# An antibody Fv against an HP domain: recognition around Trp68

The target is an HP domain-containing protein from Amniota, possibly a single domain of it: DTEVSNQITLVEDVLAKLCKTIYLLADLLARPLPEGVDPLKLEIYLTDEDFEFALDMTRKEYNALPSWKQVNLKKTGGLF

The starting binder is an antibody Fv: VH: EVQLVESGGGLVQPGGSLRLSCAASGFTLSDYGMHWVRQAPGKGLEWVAYINTSDGETDYADSVKGRFTISADTSKNTAYLQMNSLRAEDTAVYYCSRGIEEGGPSPGFAYWGQGTLVTVSS VL: DIQMTQSPSSLSASVGDRVTITCRASQARKLTVAWYQQKPGKAPKLLIYATSNLHSGVPSRFSGSGSGTDFTLTISSLQPEDFATYYCQSFHRDITFGQGTKVEIK

This is the structural model for those sequences.
């Protein structure tokens, strides 16, 4: 079934690109950073689980903080 | 040489107001975030307020929110703390402080003034 | 949020002694600490930031370490000018100071 297989492959390609915008925490803590990441916004590339591990709060809690606290938390977590 | 000089402290009754000043020299205020930290007599240190002097972002400890206002006048290289509705528990030496790094927040308070005493008493 | 508890509250030591002060966070978090020295009538002076970085102009006998909940300030060989009160400070969501440790001459 070539037509269905091609559609599955295209979905897998899109998901792979979306997965490439998600990086392992270890890769974002290491230098050099992965190609194409914005070094000022490393937290956007994390799963919610890795985000909470790295920053000690949920993404929702973090987004509610003033920007100066967000920067300090990222510095402490190695994401800056 | 980086210097911070606080002024404006004094004796005030509960419910009163005071405005503290923090005159900075040896650096450009707009390059750094500025903080106020207080220390009640015989007690430890308590963070009070923050301002990002370049974009005007402010933040406050819950104990002073709604009563205190931090501001800065970069043309005078001076930060301010307007304190309204003062309470006995606001009695403290008030320090202004600058972080280590340019561009806002910092993981430590590198420079401090000598402090100005605020006494709130009937 | 996080409370920082210092121990001991005070200690007596002689010039030349190795002194260790601890600061314990109430919860395990990804945090760093700063350490300050304060003498009577003076503002605090930054010694260590980001747990282990020596601030400019601070003598190398001061060092900091730790992670998780336990952080230490060590003075490898106490000098006469080191008798003071020491504070730790952490930042997670809020800025929190320890209650202080007074280092006195024996």
């Amino acid at each position: 079934d070539t037509e269905v297989s091609n559609q599955i492959t295209l979905v897998e390609d899109v998901l792979a690109k979306l997965c490439k915008t998600i990086y392992l925490l270890a890769d974002l803590l290491a230098r050099p950073l992965p190609e194409g990441v914005d070094p000022l916004k490393l937290e956007i590339y994390l799963t919610d689980e890795d985000f909470e591990f790295a920053l000690d709060m949920t993404r929702k809690e973090y987004n509610a903080l003033p920007s100066w606290k967000q920067v300090n938390l990222k510095k402490t977590g190695g994401l800056f | 040489e980086v210097q911070l000089v606080e002024s404006g402290g004094g004796l005030v009754q509960p419910g009163g107001s005071l405005r503290l000043s923090c005159a900075a020299s040896g650096f450009t205020l707009s390059d750094y975030g500025m903080h106020w930290v207080r220390q009640a007599p015989g007690k430890g240190l308590e963070w009070v307020a923050y301002i990002n002097t370049s974009d005007g972002e402010t933040d406050y400890a819950d104990s002073v929110k709604g009563r205190f206002t931090i501001s800065a006048d970069t043309s005078k290289n001076t930060a301010y703390l307007q304190m309204n509705s003062l309470r006995a528990e606001d009695t403290a030496v008030y320090y202004c402080s600058r972080g280590i790094e340019e561009g806002g927040p910092s993981p430590g308070f590198a420079y401090w003034g000598q402090g100005t005493l605020v006494t709130v008493s009937s | 949020d996080i409370q920082m508890t210092q121990s001991p509250s005070s200690l007596s030591a002689s010039v030349g002694d190795r002194v260790t002060i601890t600061c314990r966070a109430s919860q395990a978090r990804k945090l760093t600490v700063a350490w300050y020295q304060q003498k009577p009538g003076k503002a605090p002076k930054l010694l260590i930031y980001a747990t282990s970085n020596l601030h400019s102009g601070v003598p190398s006998r001061f060092s900091g370490s730790g992670s998780g909940t336990d952080f230490t300030l060590t003075i490898s060989s106490l000098q006469p000018e080191d008798f003071a009160t020491y504070y730790c400070q952490s930042f997670h969501r809020d800025i929190t100071f320890g209650q202080g440790t007074k280092v006195e001459i024996k």

The site spans target Phe53 to Phe80 and is mostly helical. Initially, target Trp68 lies among heavy His35, Trp47, Tyr50, Asp59 and light Ile95. Target Lys69 and Lys75 form salt bridges with the antibody, and light-chain loops meet target Asp56.

Numbering is sequential along each chain. Binder residues are labelled heavy or light, and each variant is compared with the incumbent, the best design so far. All structures and binding changes come from computational prediction, not measurement.

## 1. Light Arg29Lys

Light Arg29Lys leaves predicted binding essentially unchanged. Like arginine, lysine rests against target Asp56, and it adds a hydrogen bond to that residue's backbone. Meanwhile light Lys30 loses target Phe53 and light Arg93 loses target Leu65. Either long, positive side chain appears to suit this acidic spot. The starting design remains the incumbent.

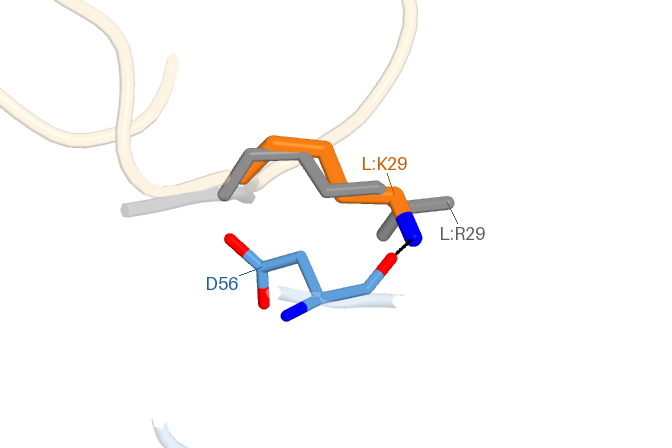
Light Arg29Lys beside target Asp56, with the old side chain gray, the new one orange and target residues blue. In every panel, a dashed line is a polar contact in that particular model; a bond that most other predictions lack is treated as absent in the text.

## 2. Heavy Gly104Ile, light Thr32Ser

With heavy Gly104Ile and light Thr32Ser, the variant scores above the incumbent. Glycine had no lasting contact, whereas isoleucine lies against target Val71 and Lys75, whose hydrocarbon stem can accept a nonpolar neighbour. Light Ser32 settles against target Thr76, which threonine only grazed.

Heavy Pro107 gains target Asn72 and light Arg93 forms a salt bridge with target Glu61, although heavy Pro105 loses its hold on target Val71 and Lys75. Better packing may explain the gain, but the replacements cannot be credited separately. Both are carried forward.

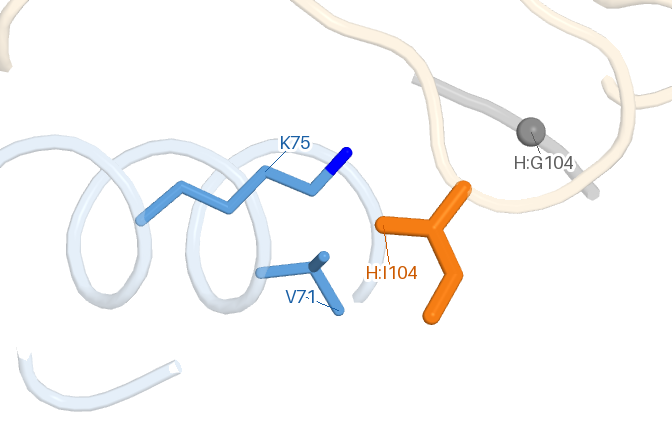
Heavy Gly104Ile with target Val71 and Lys75.

## 3. Light Arg29Ser, Ser32Ala, Ile95Asn

The predicted effect of light Arg29Ser, Ser32Ala and Ile95Asn is strongly negative. The original residues touched target Asp56, Thr76 and Trp68 respectively, and the variant cannot be placed reliably. Putting a polar amide where isoleucine met the tryptophan ring is a plausible cost, though the lost charge and hydroxyl may also matter. The incumbent stays.

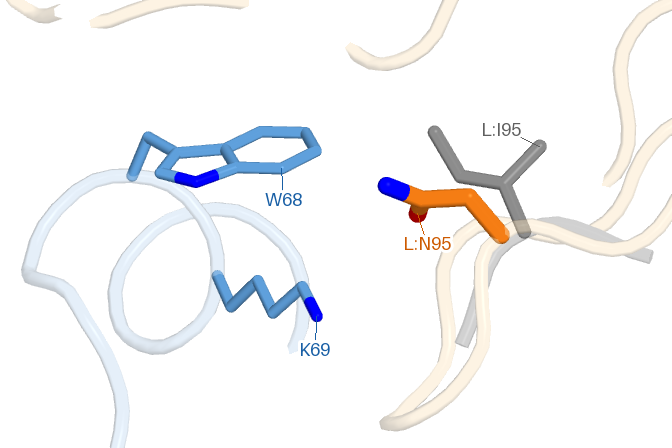
Light Ile95Asn with target Trp68 and Lys69.

## 4. Heavy Asp59Leu, Pro105Trp

Heavy Asp59Leu with Pro105Trp scores far below the incumbent and is dropped. No dependable complex emerges. Aspartate had hydrogen-bonded to target Trp68 and paired with Lys69, and leucine's side chain can do neither. Proline only brushed target Asn72 and Lys75, but a bulky tryptophan could crowd the site or reshape CDR-H3.

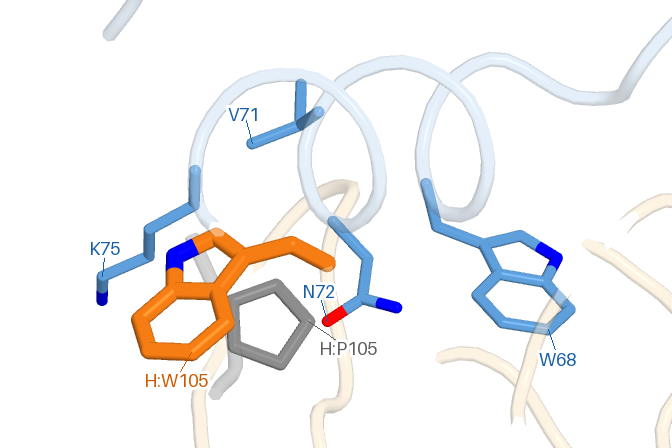
Heavy Pro105Trp with target Trp68, Val71, Asn72 and Lys75.

## 5. Heavy Ile104Ala, Pro107Ile

Heavy Ile104Ala and Pro107Ile together score level with the incumbent. Alanine gives up the contacts with target Val71 and Lys75. Heavy Ile107 meets target Asn72 as proline did, and heavy Glu57 gains contact with target Trp68. A loss and a gain may cancel, or both replacements may matter little. Neither is adopted here.

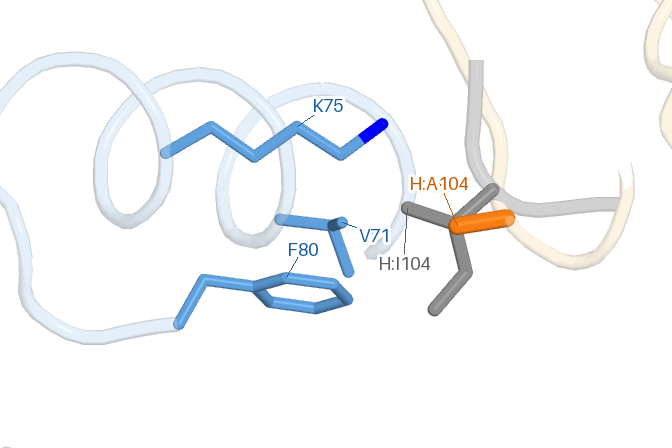
Heavy Ile104Ala with target Val71, Lys75 and Phe80.

## 6. Heavy Asp59Val, Pro105Asp, light Arg29Asn

Carrying heavy Asp59Val, heavy Pro105Asp and light Arg29Asn, the Fv is predicted to bind much more weakly, and its placement is uncertain. Valine cannot supply aspartate's polar bonds to target Trp68 and Lys69, and asparagine removes a positive charge beside target Asp56. As in variant 4, heavy Asp59 and Pro105 change together, so their roles remain entangled. The incumbent is kept.

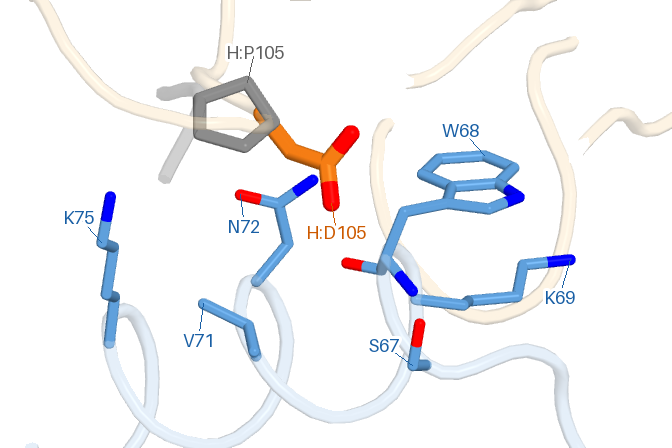
Heavy Pro105Asp with target residues including Trp68, Asn72 and Lys75.

## 7. Heavy Ser54Gly, Ile100Leu, Pro107Ile

For heavy Ser54Gly, Ile100Leu and Pro107Ile, the predicted effect is positive. Heavy positions 54 and 100 make no persistent target contact before or after. Heavy Ile107 keeps target Asn72, and heavy Glu57 again comes against target Trp68.

That last contact also appeared in variant 5, suggesting that Pro107Ile shifts the fit. This time heavy Ile104 is retained, but the other replacements may help through loop shape. All three enter the incumbent.

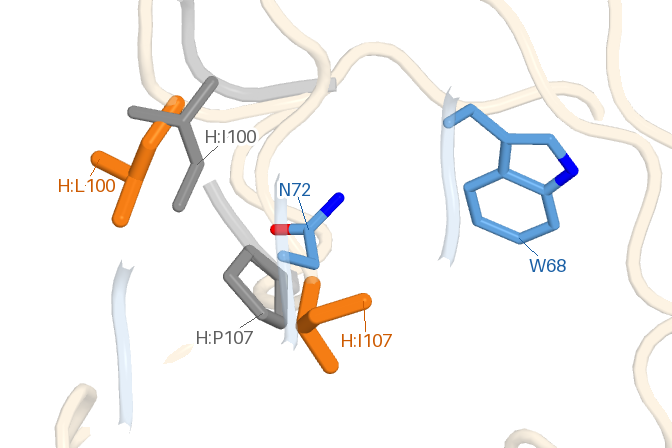
Heavy Pro107Ile and Ile100Leu with target Trp68 and Asn72.

## 8. Heavy Tyr50Arg, light Arg29Gln, Arg93Met

The combination of heavy Tyr50Arg, light Arg29Gln and light Arg93Met scores far below the incumbent and is discarded. Its binding geometry is unresolved. It removes an aromatic ring from target Trp68, a positive charge from beside Asp56, and the salt bridge to Glu61. Any of these losses could contribute.

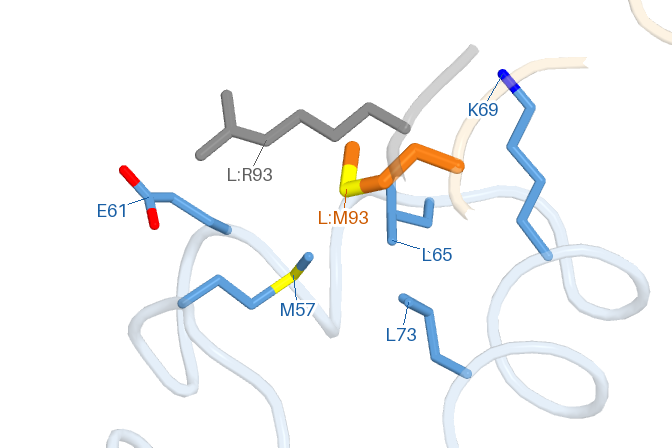
Light Arg93Met with target residues including Met57, Glu61 and Lys69.

## 9. Heavy Tyr50Gln, Ile104Phe

Heavy Tyr50Gln plus Ile104Phe has a large negative predicted effect and yields no trustworthy arrangement. Glutamine lacks the broad face that tyrosine offered target Trp68. Phenylalanine may also be too bulky where isoleucine now meets target Lys75 and Phe80. The incumbent stands.

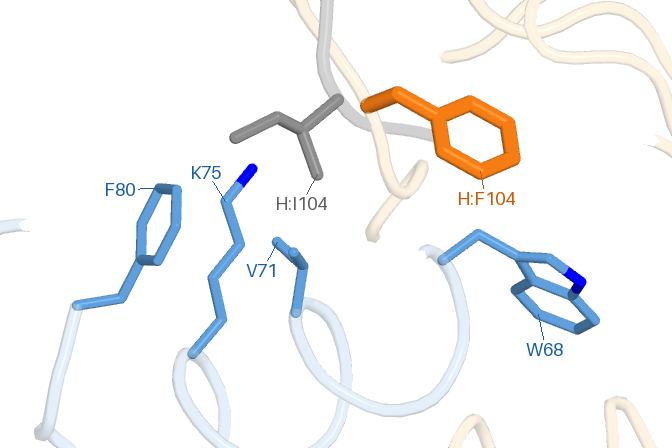
Heavy Ile104Phe with target Trp68, Val71, Lys75 and Phe80.

## 10. Heavy Tyr50His

Heavy Tyr50His alone is predicted to bind more weakly. Histidine still touches target Trp68 and even adds a hydrogen bond to it, while heavy Asp59 gains target Pro66. However, heavy Glu57 loses both its packing against Trp68 and its bond to that residue's backbone. The smaller, more polar ring seems to support the surrounding fit less well, so an extra hydrogen bond need not be a net gain. Tyrosine stays.

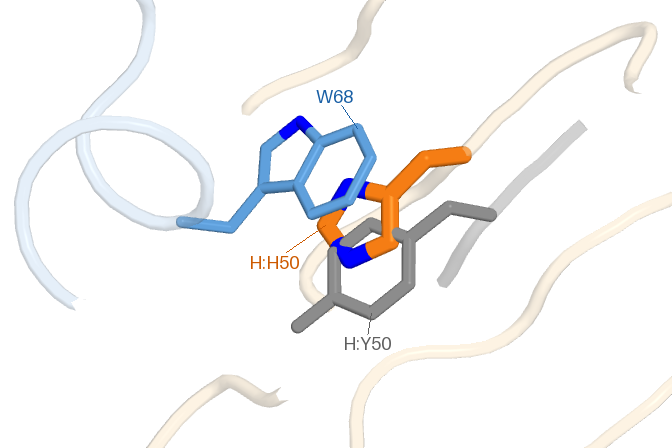
Heavy Tyr50His with target Trp68.

## 11. Heavy Gly33Ser

The variant with heavy Gly33Ser scores above the incumbent and replaces it. Neither residue holds a target contact, so contacts do not explain the gain. Serine restricts the backbone more than glycine and might steady CDR-H1, close to heavy His35.

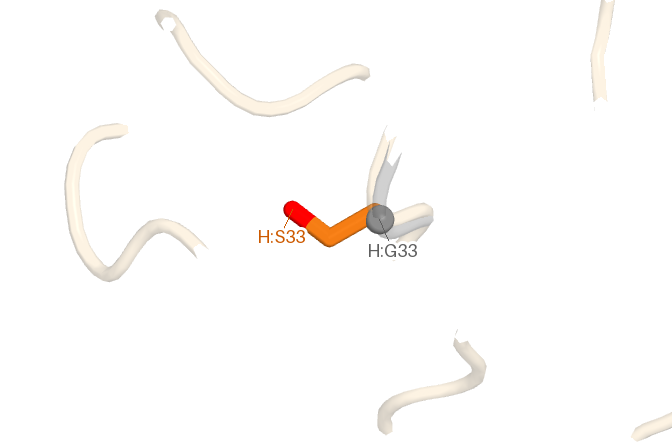
Heavy Gly33Ser, with no target residue near enough to draw.

## 12. Heavy Ile104His, light Lys30Tyr

Heavy Ile104His with light Lys30Tyr is predicted to bind far more weakly, and no convincing docking results. Isoleucine had provided a nonpolar partner for target Phe80. Lysine had hydrogen-bonded to the backbone of target Phe53 and, through its own backbone, to Asp56. Rigid rings may fit these positions poorly, and tyrosine also removes a charge near the aspartate. Neither is kept.

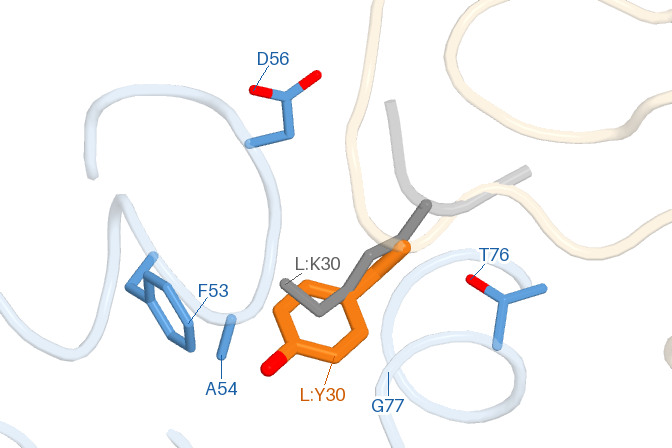
Light Lys30Tyr with target residues including Phe53, Ala54 and Asp56.

## 13. Heavy Ile107Tyr, light Arg93Asp

With heavy Ile107Tyr and light Arg93Asp, the predicted effect is sharply negative. Tyrosine lies against target Lys75, leaving isoleucine's partners Trp68 and Asn72. Aspartate retains the backbone hydrogen bond to target Lys69 and touches Met57, but brings a negative charge near Glu61.

Light His92 gains contacts, yet heavy Pro105 loses its bond to target Asn72 and light Phe91 leaves target Lys69 and Leu73. Disturbed central packing and charge repulsion are both plausible causes. The incumbent remains.

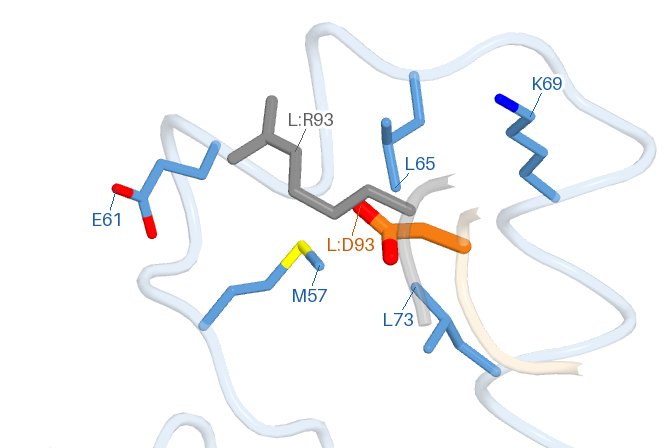
Light Arg93Asp with target residues including Met57, Glu61 and Lys69.

## 14. Heavy Thr53Pro, light Thr51Val

Heavy Thr53Pro and light Thr51Val give a variant predicted to bind more tightly. Neither position steadily touches the target in either form. Elsewhere, light His92 gains a hydrogen bond to the backbone of target Leu55 and contact with Leu73, while light Arg93 reaches target Met57. The effect is presumably indirect, perhaps through loop positioning. Both are carried forward.

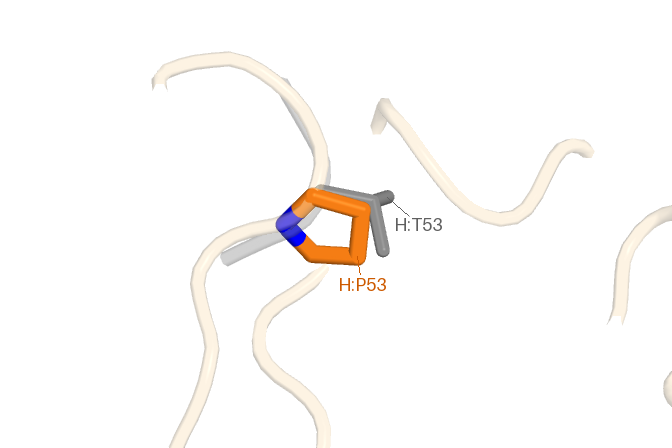
Heavy Thr53Pro, with no target residue within drawing range.

## 15. Heavy Tyr50Phe, light His92Lys

Heavy Tyr50Phe with light His92Lys scores below the incumbent. Phenylalanine preserves the ring contact with target Trp68 but lacks the hydroxyl. Lysine still touches target Asp56 and Leu73 and bonds to the Leu55 backbone, but loses histidine's bond to the Asp56 backbone. A new salt bridge from light Arg29 to target Asp56 apparently does not compensate. Either replacement could be responsible, and both are dropped.

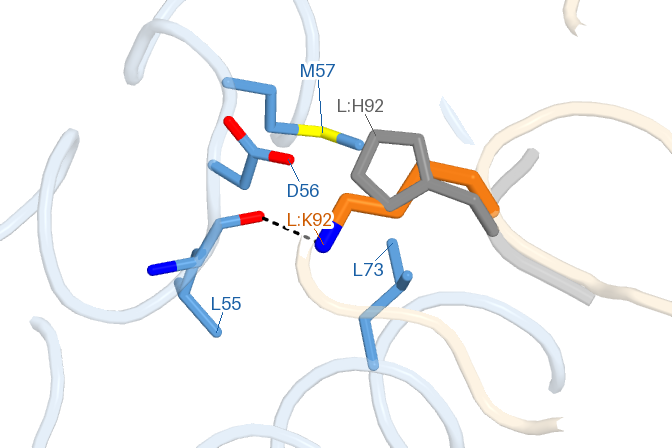
Light His92Lys with target Leu55, Asp56, Met57 and Leu73.

## 16. Heavy Tyr50Arg, Ser106Thr

The predicted effect of heavy Tyr50Arg and Ser106Thr is strongly negative. Serine only skimmed target Trp68 and Asn72, whereas threonine hydrogen-bonds to Lys75. Arginine still touches Trp68, but heavy His35 and Glu57 both let go of it. The resemblance to variant 10 suggests that replacing tyrosine loosens the pocket, although threonine's part is not isolated. The incumbent is retained.

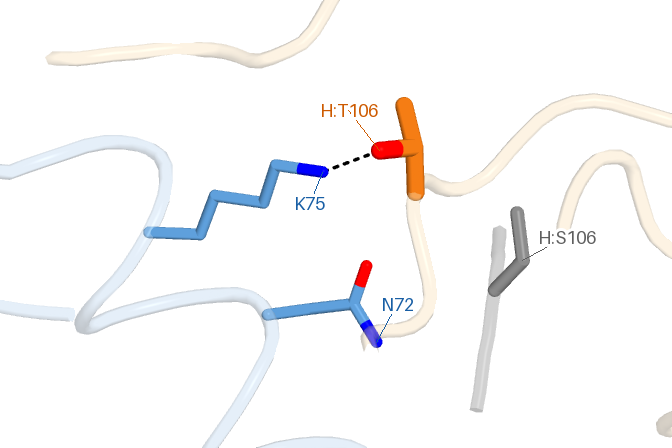
Heavy Ser106Thr with target Asn72 and Lys75.

## 17. Heavy Ile107Pro, light Arg93Thr

Heavy Ile107Pro with light Arg93Thr is predicted to bind more weakly. The restored proline touches target Asn72 but not Trp68. Threonine keeps the backbone bond to target Lys69 and meets Leu65, yet gives up Met57 and the Glu61 salt bridge. Light His92 also loses its bond to the target Asp56 backbone. Reduced packing and lost charge pairing may both count, and neither replacement is kept.

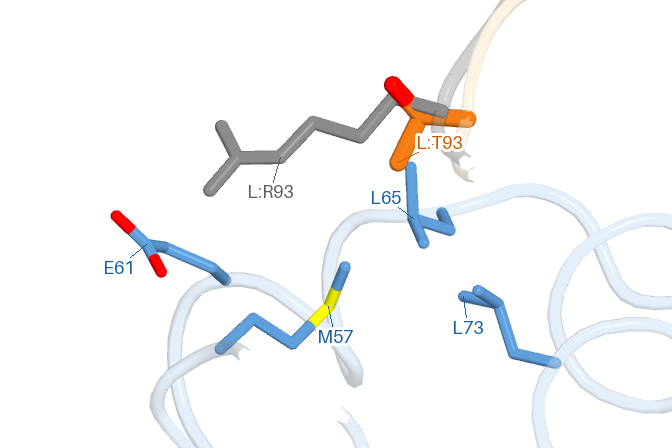
Light Arg93Thr with target Met57, Glu61, Leu65 and Leu73.

## The resulting design

The best design overall is variant 14: VH: EVQLVESGGGLVQPGGSLRLSCAASGFTLSDYSMHWVRQAPGKGLEWVAYINPGDGETDYADSVKGRFTISADTSKNTAYLQMNSLRAEDTAVYYCSRGLEEGIPSIGFAYWGQGTLVTVSS VL: DIQMTQSPSSLSASVGDRVTITCRASQARKLSVAWYQQKPGKAPKLLIYAVSNLHSGVPSRFSGSGSGTDFTLTISSLQPEDFATYYCQSFHRDITFGQGTKVEIK

It carries heavy Gly33Ser, Thr53Pro, Ser54Gly, Ile100Leu, Gly104Ile and Pro107Ile, with light Thr32Ser and Thr51Val. It is predicted to bind much more tightly than the start, with moderate confidence in the modelled interface.

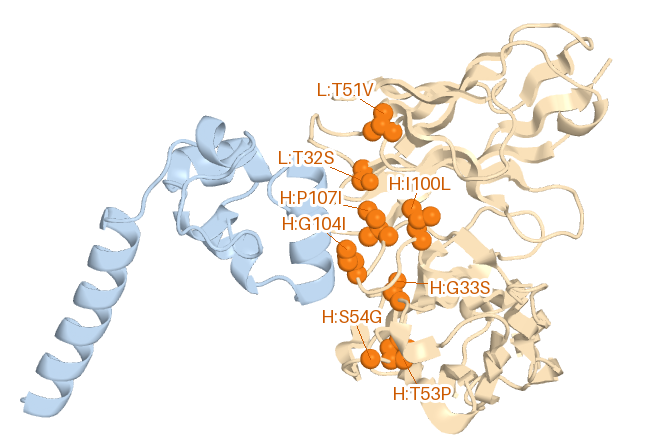
The final complex, with the target pale blue, the binder pale orange and side chains differing from the start as orange spheres.

## What this target asks of a binder

The predictions favor a close enclosure of target Trp68 by heavy His35, Trp47, Tyr50, Pro105, Ile107 and light Ile95, with hydrogen bonds from heavy Glu57 and Asp59. Tyrosine is preferred at heavy 50, although only histidine was compared with it in isolation. Branched nonpolar residues suit heavy 104 and 107, and light Phe91 covers target Lys69, Asn72 and Leu73.

Around this core, the favored design pairs opposite charges: heavy Glu101 with target Lys75, light Asp94 with target Lys69, and light Arg93 with target Glu61. Arginine or lysine serves at light 29, while light Lys30 and His92 hydrogen-bond to the target backbone between Phe53 and Asp56. Small changes outside the contact surface, such as heavy Gly33Ser, are also worth exploring.

On the evidence of combined replacements, the predictions discourage nonpolar residues at heavy 59, aromatic rings at heavy 104 or 107, a polar residue at light 95, and loss of positive charge at light 29, 30 or 93. Above all, they disfavor gaining an isolated hydrogen bond at the expense of the fit around target Trp68.